The target was a PaaI family thioesterase from Nonomuraea typhae, and the binder was an 89-residue minibinder.

Target sequence: MTPEEGDAILRDYFAPWIQDLGLRVEEVGERHAVVRLPWSEALARAGGGLCGQAMMAAADTATVVAISSARGGFVPMTTVQQSTAFQRPVAGEDVLIHVRITKLGKTLAFSEITLTPDGATDPAAQASTVYAILG

Starting binder sequence: SVHETIDLPANTLFTFTYDDPDNGYTKEVDFVYLLAYDEYPVDADPESYDGLPVDADVEIDKEKNEVTVTVTYPGGTQDIIFKINFLNN

Backbone model:
């Protein structure tokens, strides 16, 4: 799967408000994806920081891209669990979302995600997900 | 064959670990009961102690609420049969 095919998945299979996040796929592989969440004032919470809801939605959405890449294209799937820890505020910076699939079964996929401001070494948030693959 | 009974709550990952040192493998079996779909996907992920090939096949019998995991290893096969008790929410 290519980053362009990943961007097509983001356009074709998600609700309009998820598409409004403006996510763009930068890398995909057999067990990983890198997705960019561009900074937008529309995503700022009171106080000017990137809202946690955007980060949670972006991590969940980026996981779909990684699993689809691992499967050679989009397949129906659903989130079973997501845990997100918010560690530092983000303001005025794009976020790079690194998804690593830690375990990929026939029907269940387990992933670890970091959300790191562009150019930073330390994540602003970390997530883990469990997905069920339905198709 | 080996027989197990598990209590499976809805929408929660449940992991069962089975260790078979006589046949040189360990097995992790992951269960999720997806309440909204009335489905319970199952994955088995056997690990070989010695790098020899080990594989697993999963068969679900929804009429009996049973899951059969068949492990294939160089010396033969082993069935692990799980009877599922779905916990009320």
């Amino acid at each position: 799967m290519t980053p362009e095919e990943g961007d097509a998945i983001l356009r074709d299979y998600f609700a309009p408000w998820i598409q409004d996040l403006g996510l763009r796929v930068e890398e995909v592989g057999e067990r990983h994806a890198v997705v960019r969440l561009p900074w937008s004032e529309a995503l700022a919470r009171a106080g000017g920081g990137l809202c946690g809801q955007a980060m949670m939605a972006a991590a969940d959405t980026a996981t779909v891209v990684a699993i689809s890449s691992a499967r050679g294209g989009f397949v129906p799937m659903t989130t079973v669990q997501q845990s997100t820890a918010f560690q530092r505020p983000v303001a005025g910076e794009d976020v790079l979302i690194h998804v690593r699939i830690t375990k990929l079964g026939k029907t269940l996929a387990f992933s670890e995600i970091t959300l790191t401001p562009d150019g930073a070494t330390d994540p602003a948030a970390q997530a883990s997900t469990v997905y069920a693959i339905l198709g | 064959s080996v027989h197990e009974t598990i209590d499976l709550p809805a929408n929660t990952l449940f992991t069962f670990t089975y260790d078979d040192p006589d046949n040189g493998y360990t097995k992790e079996v992951d269960f999720v009961y997806l309440l909204a779909y009335d489905e319970y996907p199952v994955d088995a992920d056997p690990e070989s102690y010695d790098g020899l090939p080990v594989d697993a096949d999963v068969e679900i019998d929804k009429e009996k609420n049973e899951v059969t995991v068949t492990v294939t290893y160089p010396g033969g096969t082993q069935d692990i049969i799980f009877k599922i008790n779905f916990l009320n929410n």

The site on the target lay mostly on β-strands, which supplied the nonpolar Val80, Leu108, Phe110, Val130, Ala132 and Ile133 and the polar Thr78, Gln81 and Lys103. Loops added Gly105, Lys106, Thr107 and Leu134.

Every structure and every effect on binding described here was predicted by computation, not measured. Each variant was built on the best design so far, called the current lead, and compared with it. The first lead was the starting design, which had no reliable placement on the target.

## Variant 1: position 37

The change p.Tyr37Trp enlarged an aromatic residue in a binder loop. With the lead unplaced, no target partner could be assigned to the tyrosine. The variant underperformed in silico. It had no dependable pose either, so contacts could not explain the loss.

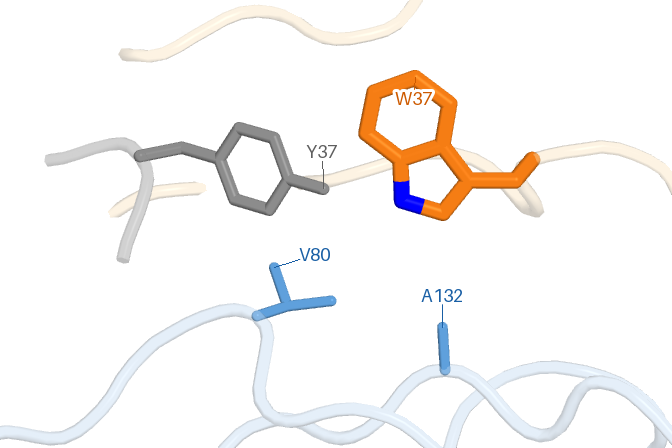
The change p.Tyr37Trp near target Val80 and Ala132, with the old binder laid onto the new pose, the old side chain gray, the new one orange and target residues blue. In every panel, a dashed line is a polar contact in that particular model; a bond that most other predictions lack is treated as absent in the text.

## Variant 2: position 42

In the binder's fourth strand, p.Val42Thr exchanged a methyl group for a hydroxyl at a residue with no established contacts. The modelled interaction got weaker. Threonine kept valine's branched shape while adding polarity, but the binder remained unplaced and the cause was unclear.

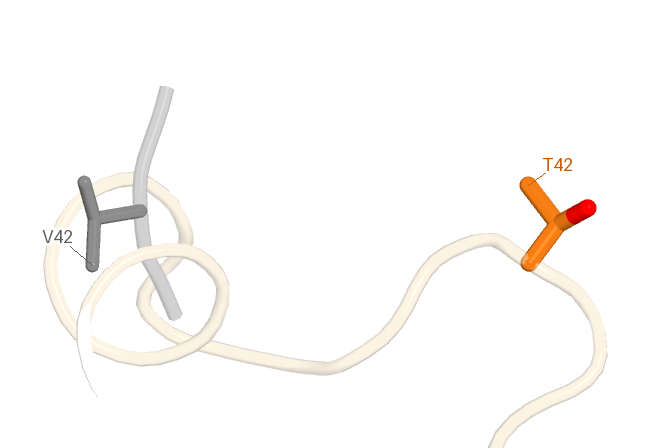
The change p.Val42Thr, with the old binder laid onto the new pose and no target residue close enough to draw.

## Variant 3: position 34

The change p.Leu34Tyr put a phenol ring in the binder's third strand, replacing a leucine whose partners were unknown. This design underperformed the current lead in silico, and the larger side chain brought no settled docking arrangement.

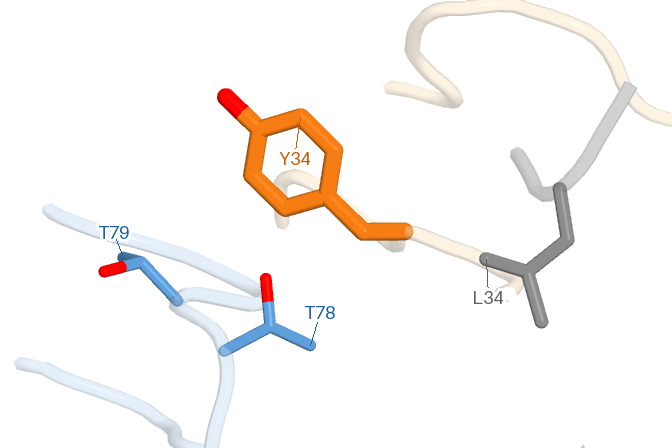
The change p.Leu34Tyr beside target Thr78 and Thr79, with the old binder superimposed on the new pose.

## Variant 4: position 28

Also in the third strand, p.Glu28Trp replaced an acid, as yet without a defined partner, with a bulky aromatic residue. The result was a weaker modelled interaction. The pose stayed uncertain, and the effect of losing the charge could not be separated from that of adding bulk.

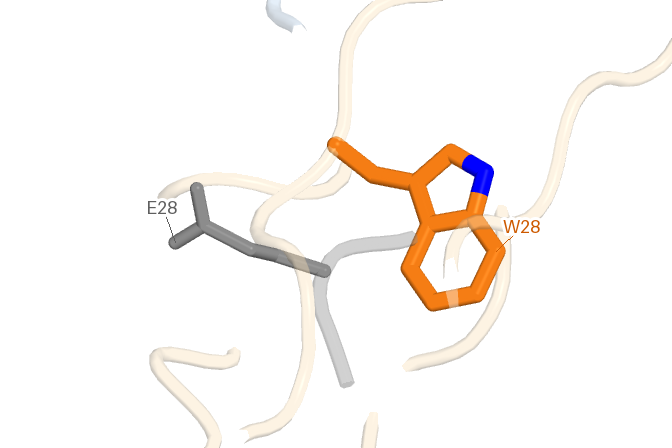
The change p.Glu28Trp, with the old binder overlaid on the new pose and no target residue within drawing range.

## Variant 5: positions 41 and 43

The pair p.Pro41Lys + p.Asp43Glu added a positive charge and lengthened an acid in the binder's fourth strand. Neither original residue had contacts that could be trusted. In silico, the pair underperformed, and no credible interface emerged to show which change was responsible.

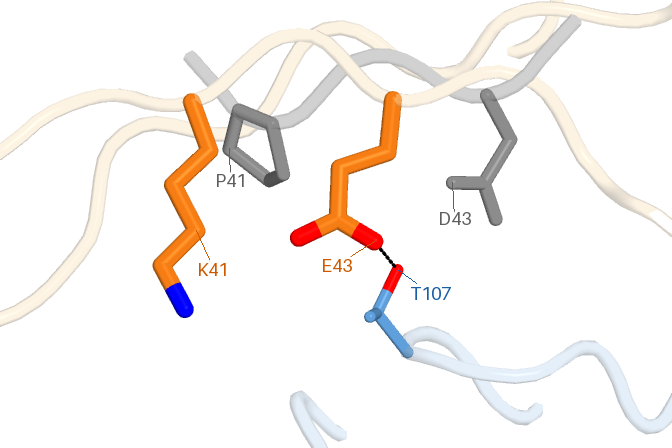
The changes p.Pro41Lys + p.Asp43Glu near target Thr107, with the old binder laid onto the new pose.

## Variant 6: positions 30, 34 and 45

With p.Asp30Val + p.Leu34Asn + p.Asp45Asn, the binder's third and fourth strands gave up two acids and a leucine, all still without assigned partners. The modelled interaction weakened. This variant could not be placed reliably either, and the starting design remained the current lead.

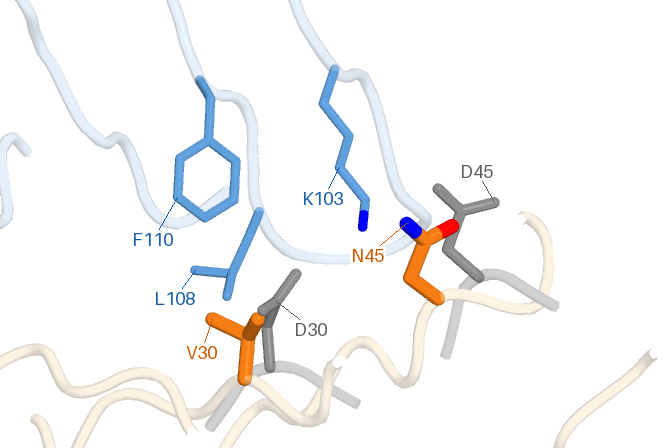
The changes p.Asp30Val + p.Asp45Asn with target Lys103, Leu108 and Phe110.

## Variant 7: position 41

The change p.Pro41Phe replaced a fourth-strand proline, which had no known contacts, with an aromatic residue. The variant outperformed the starting design in silico and became the current lead.

The binder now had a defined pose, in which its Phe41 rested against target Thr107, Leu108, Ala132 and Leu134. The ring probably supplied a hydrophobic anchor on this largely nonpolar patch. Removing proline, which lacks a backbone NH, may also have helped the strand, although lysine here had brought no gain when paired with p.Asp43Glu.

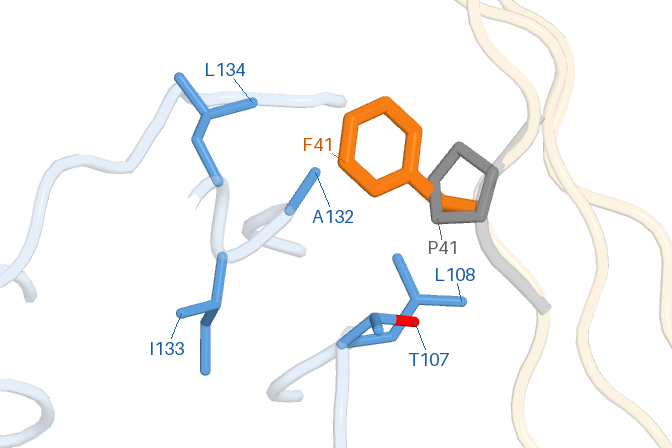
The change p.Pro41Phe among target Thr107, Leu108, Ala132, Ile133 and Leu134.

## Variant 8: positions 30 and 41

Two contact residues were altered in p.Asp30Thr + p.Phe41Tyr. Binder Asp30, in the third strand, had formed a salt bridge with target Lys103 and lain against Phe110, while binder Phe41 had covered the patch around target Leu108 and Ala132. The modelled interaction got weaker.

The pose became uncertain again. Threonine could not supply the charge for a salt bridge, and tyrosine's hydroxyl may have been costly to bury. Either could have accounted for the loss.

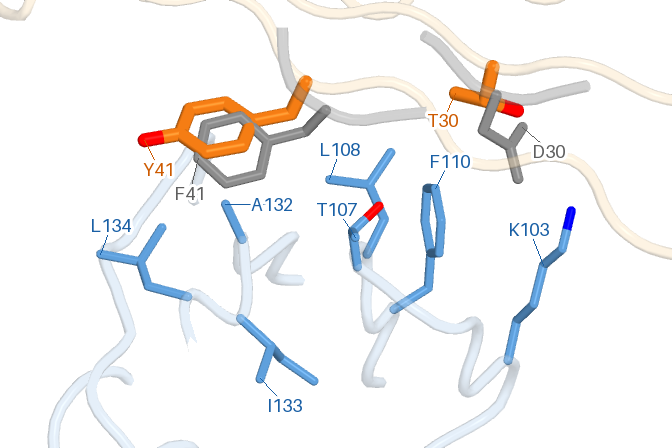
The changes p.Asp30Thr + p.Phe41Tyr with target Lys103, Thr107, Leu108, Phe110, Ala132 and Leu134.

## Variant 9: position 83

The change p.Lys83Asp reversed a charge in the binder's seventh strand, where the lysine had made no consistent target contact. The modelled interaction got stronger, and Asp83 was carried forward with Phe41.

The aspartate made no lasting contact either. Elsewhere, binder Val42 lost a backbone hydrogen bond to target Thr107, and binder Asp55 lost a salt bridge to target Lys106. The contacts therefore did not explain the gain, though a more negative binder may have suited a site bearing lysines.

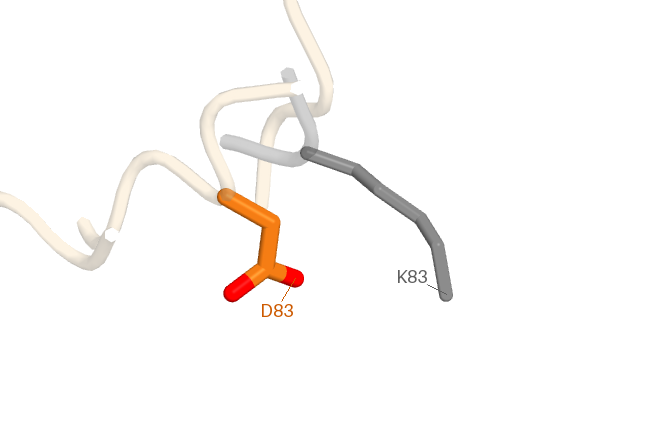
The change p.Lys83Asp, with no target residue near enough to show.

## Variant 10: positions 34 and 43

The changes were p.Leu34Glu + p.Asp43His. Binder Leu34 had only grazed target Thr78, Val80 and Ala132. Binder Asp43 had nestled against the target from Gly105 to Leu108, hydrogen bonding to the backbone of Lys106, Thr107 and Leu108 and to the Thr107 side chain. The variant underperformed in silico by a wide margin.

No reliable pose survived. A small carboxylate is well suited to accepting hydrogen bonds from a loop, and histidine probably could not reproduce that arrangement. A new charge near target Val80 and Ala132 may also have contributed.

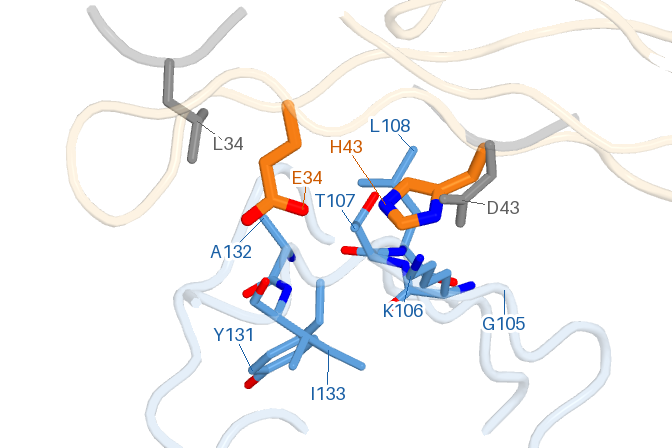
The changes p.Leu34Glu + p.Asp43His, laid onto the earlier design's pose, with target Gly105 to Leu108 and Tyr131 to Ile133.

## Variant 11: position 39

In the fourth strand, p.Glu39Arg put a long, positive side chain in place of an acid that had no regular target partner. The modelled interaction became weaker.

Binder Arg39 nevertheless lay against target Leu134 and hydrogen bonded to its backbone, and binder Leu13 gained contact with target Val130. These additions did not account for the loss. The charge reversal, or the cost of immobilizing a flexible side chain, might have outweighed them in this design.

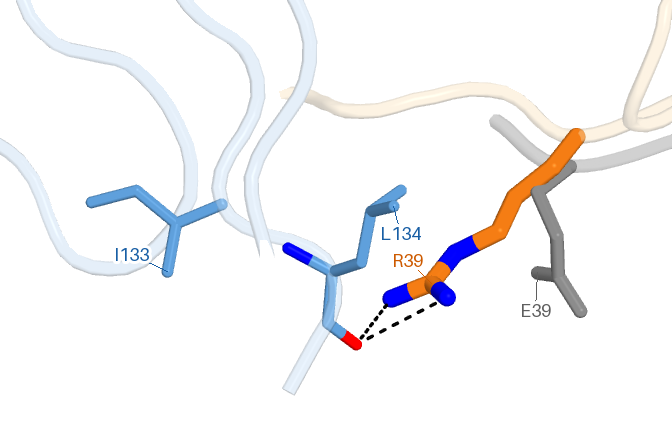
The change p.Glu39Arg beside target Ile133 and Leu134.

## Variant 12: positions 43 and 45

The pair p.Asp43Glu + p.Asp45Tyr enlarged two fourth-strand residues. Binder Asp43 had gripped the target stretch from Gly105 to Leu108, and binder Asp45 had touched target Lys103. Against the current lead, the variant underperformed in silico.

Glu43 kept the hydrogen bonds to target Lys106 and Thr107 but lost the one to the Leu108 backbone, along with the packing against Thr107. Tyr45 still touched target Lys103, and binder Leu13 gained a backbone hydrogen bond to target Gln81. The longer acid plausibly fitted the loop less well, though the tyrosine could have shared the blame.

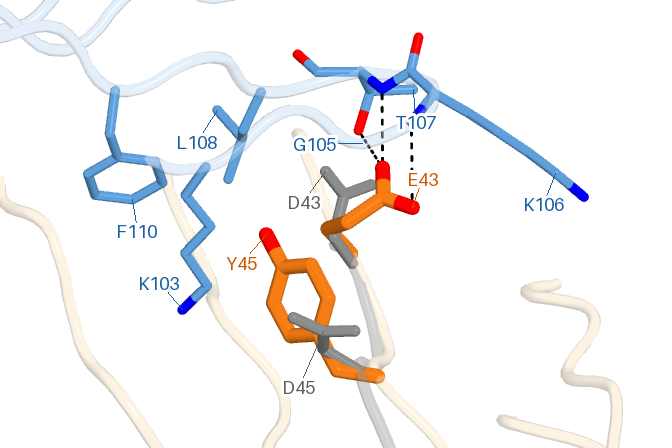
The changes p.Asp43Glu + p.Asp45Tyr with target Lys103, Gly105 to Leu108 and Phe110.

## Variant 13: positions 11 and 42

This variant combined p.Asn11Tyr + p.Val42Thr. Asn11, in a binder loop, had brushed target Val80, and binder Val42 had made slight contact with target Thr107. The modelled interaction got much weaker.

The binder lost its defined placement, which such light contacts did little to explain. Threonine at position 42 had also been unfavorable alone in the starting design, but a clash from the new tyrosine could not be excluded.

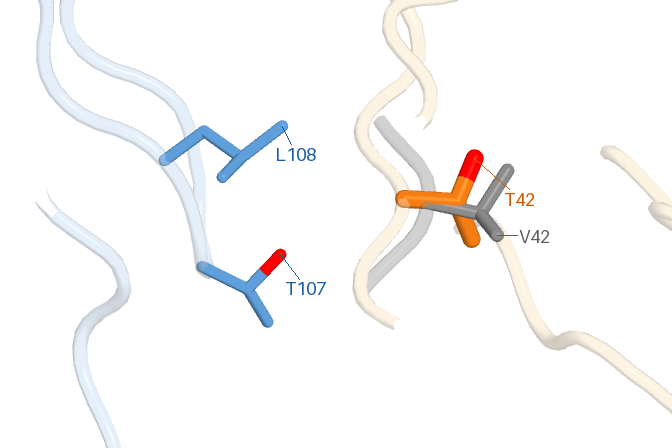
The change p.Val42Thr next to target Thr107 and Leu108.

## Variant 14: positions 3 and 10

The changes p.His3Thr + p.Ala10Ile fell in the binder's first strand and a loop, respectively. Neither old residue had engaged the target consistently. The pair outperformed the current lead in silico, and both changes were kept.

The new residues also lacked stable target contacts. However, binder Thr12 and the backbone of binder Leu13 gained hydrogen bonds to target Gln81, and the backbone bond from binder Val42 to target Thr107 returned. One or both β-branched side chains may have acted indirectly by positioning the binder loop.

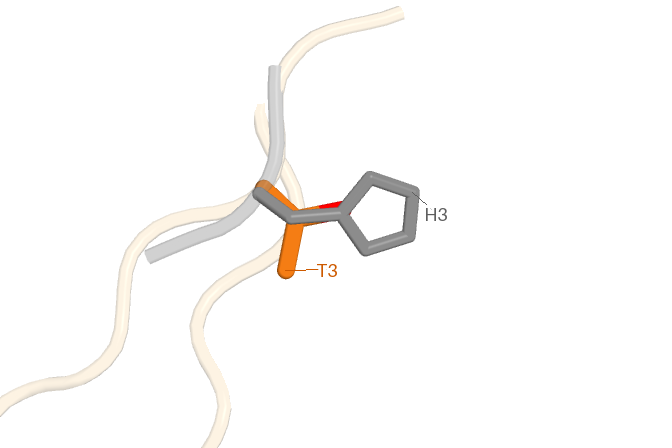
The change p.His3Thr, with no target residue close enough to appear.

## Variant 15: position 32

The change p.Val32Phe enlarged a third-strand residue that had sat against target Val80 and Leu108. This variant underperformed severely in silico and could no longer be placed with confidence. Valine probably already filled the available space, so that a phenyl ring held the two surfaces apart.

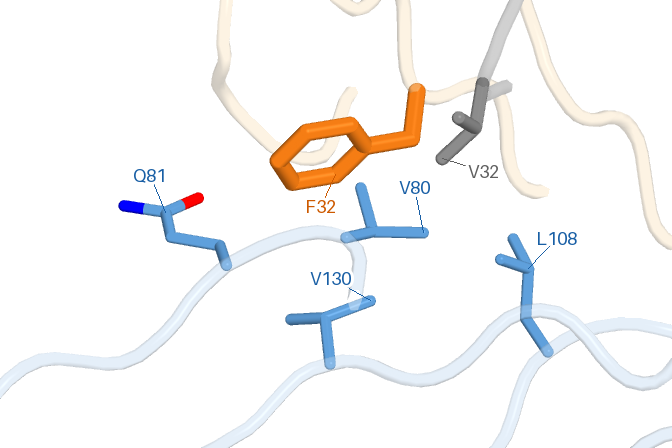
The change p.Val32Phe with target Val80, Gln81, Leu108 and Val130.

## Variant 16: position 43

Here p.Asp43Glu was made alone. Binder Asp43 had been hydrogen bonded to the backbone of target Lys106, Thr107 and Leu108 and to the Thr107 side chain. The modelled interaction weakened sharply.

No trustworthy pose remained. Since the charge was unchanged, the result pointed to side-chain length. Glutamate had retained a pose in variant 12, on an earlier lead and alongside Tyr45, so the size of the penalty appeared to depend on context.

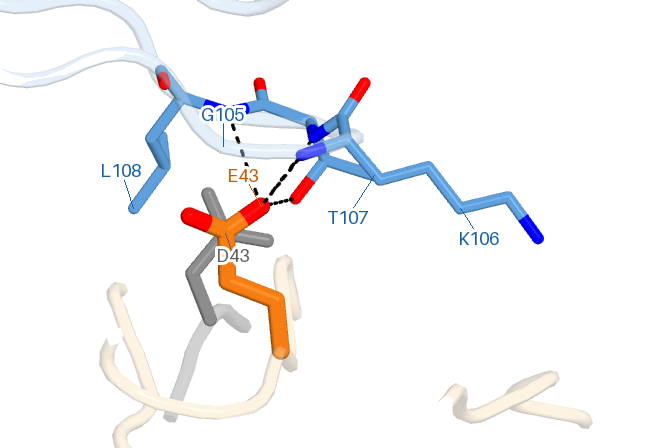
The change p.Asp43Glu against target Gly105, Lys106, Thr107 and Leu108.

## Variant 17: position 35

The change p.Leu35Glu introduced an acid in a binder loop, where the leucine had no persistent target contact. The modelled interaction stayed about the same, and the change was not kept.

Glu35 found no regular partner, consistent with a position outside the interface. A salt bridge between binder Asp45 and target Lys103 disappeared, which suggested that this particular pairing was dispensable.

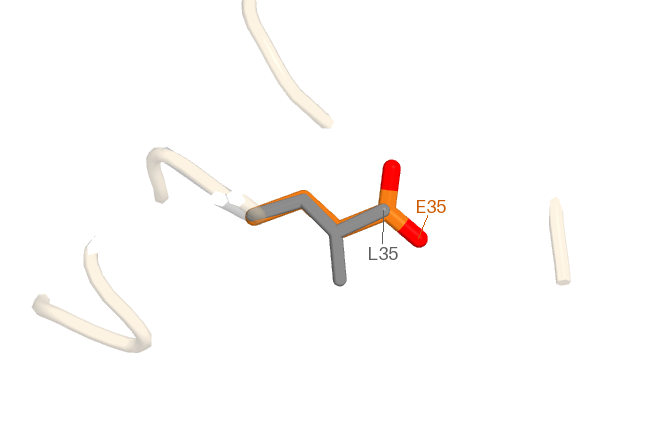
The change p.Leu35Glu, with no target residue in range to be drawn.

## Variant 18: positions 27, 39 and 53

The set p.Lys27Leu + p.Glu39Arg + p.Pro53Asp altered the binder's third strand, its fourth strand and a loop. None of the old residues had held a target contact. Together the changes strengthened the modelled interaction, and all three were retained.

Binder Arg39 again touched target Leu134 and hydrogen bonded to its backbone, while Leu27 and Asp53 had no stable partners on the target. Arginine had made the same contacts in variant 11 and underperformed, so it could not be credited alone. The other two changes cancelled its effect on net charge, which may have mattered, as may the changes inherited from variant 14.

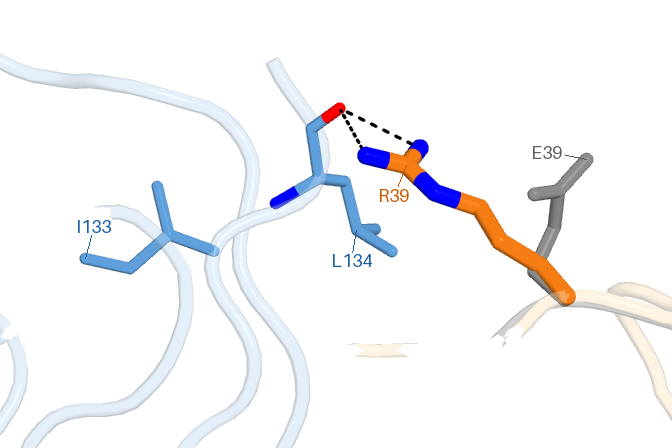
The change p.Glu39Arg with target Ile133 and Leu134.

## The resulting design

Variant 18 was the best design overall. It far outperformed the start in silico and had a confidently predicted interface. It carried p.His3Thr + p.Ala10Ile + p.Lys27Leu + p.Glu39Arg + p.Pro41Phe + p.Pro53Asp + p.Lys83Asp.

Final binder sequence: SVTETIDLPINTLFTFTYDDPDNGYTLEVDFVYLLAYDRYFVDADPESYDGLDVDADVEIDKEKNEVTVTVTYPGGTQDIIFDINFLNN

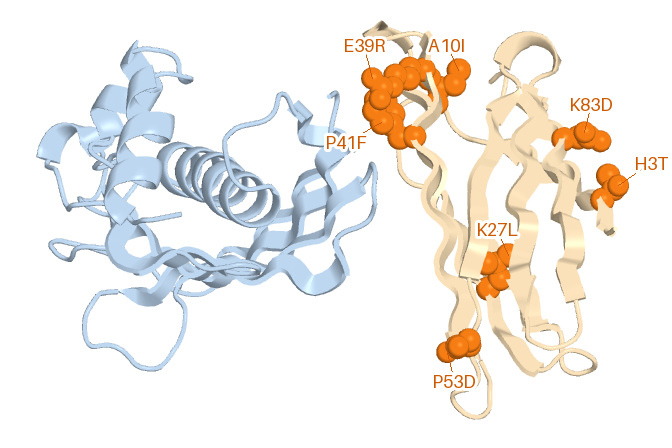
The whole final complex, with the target pale blue, the binder pale orange and side chains that differ from the start as orange spheres.

## What the predictions favored

The binder's third and fourth strands carried most of the predicted interface. At its edges, binder Thr12 hydrogen bonded to target Gln81, binder Leu13 met target Phe110, and binder Tyr37 lay against target Thr78 and Leu134. Binder Glu28, Asp30 and Asp45 all formed salt bridges with target Lys103. Every variant that replaced one of these acids underperformed in silico, although only Glu28 was changed alone and the Asp45 bridge appeared expendable.

Added contacts were an unreliable guide, and some gains came from residues away from the interface. Binder Arg39 was favored only in a combination that left the net charge unchanged.

Above all, the predictions favored phenylalanine at binder position 41 for the patch formed by target Leu108, Ala132 and Leu134, a short aspartate at binder position 43 for the target backbone from Lys106 to Leu108, and a compact valine at binder position 32 against target Val80 and Leu108. They argued against aromatic bulk at position 32, a longer acid at 43 and threonine at 42, and more tentatively against polar groups at 41 or a more positive binder overall.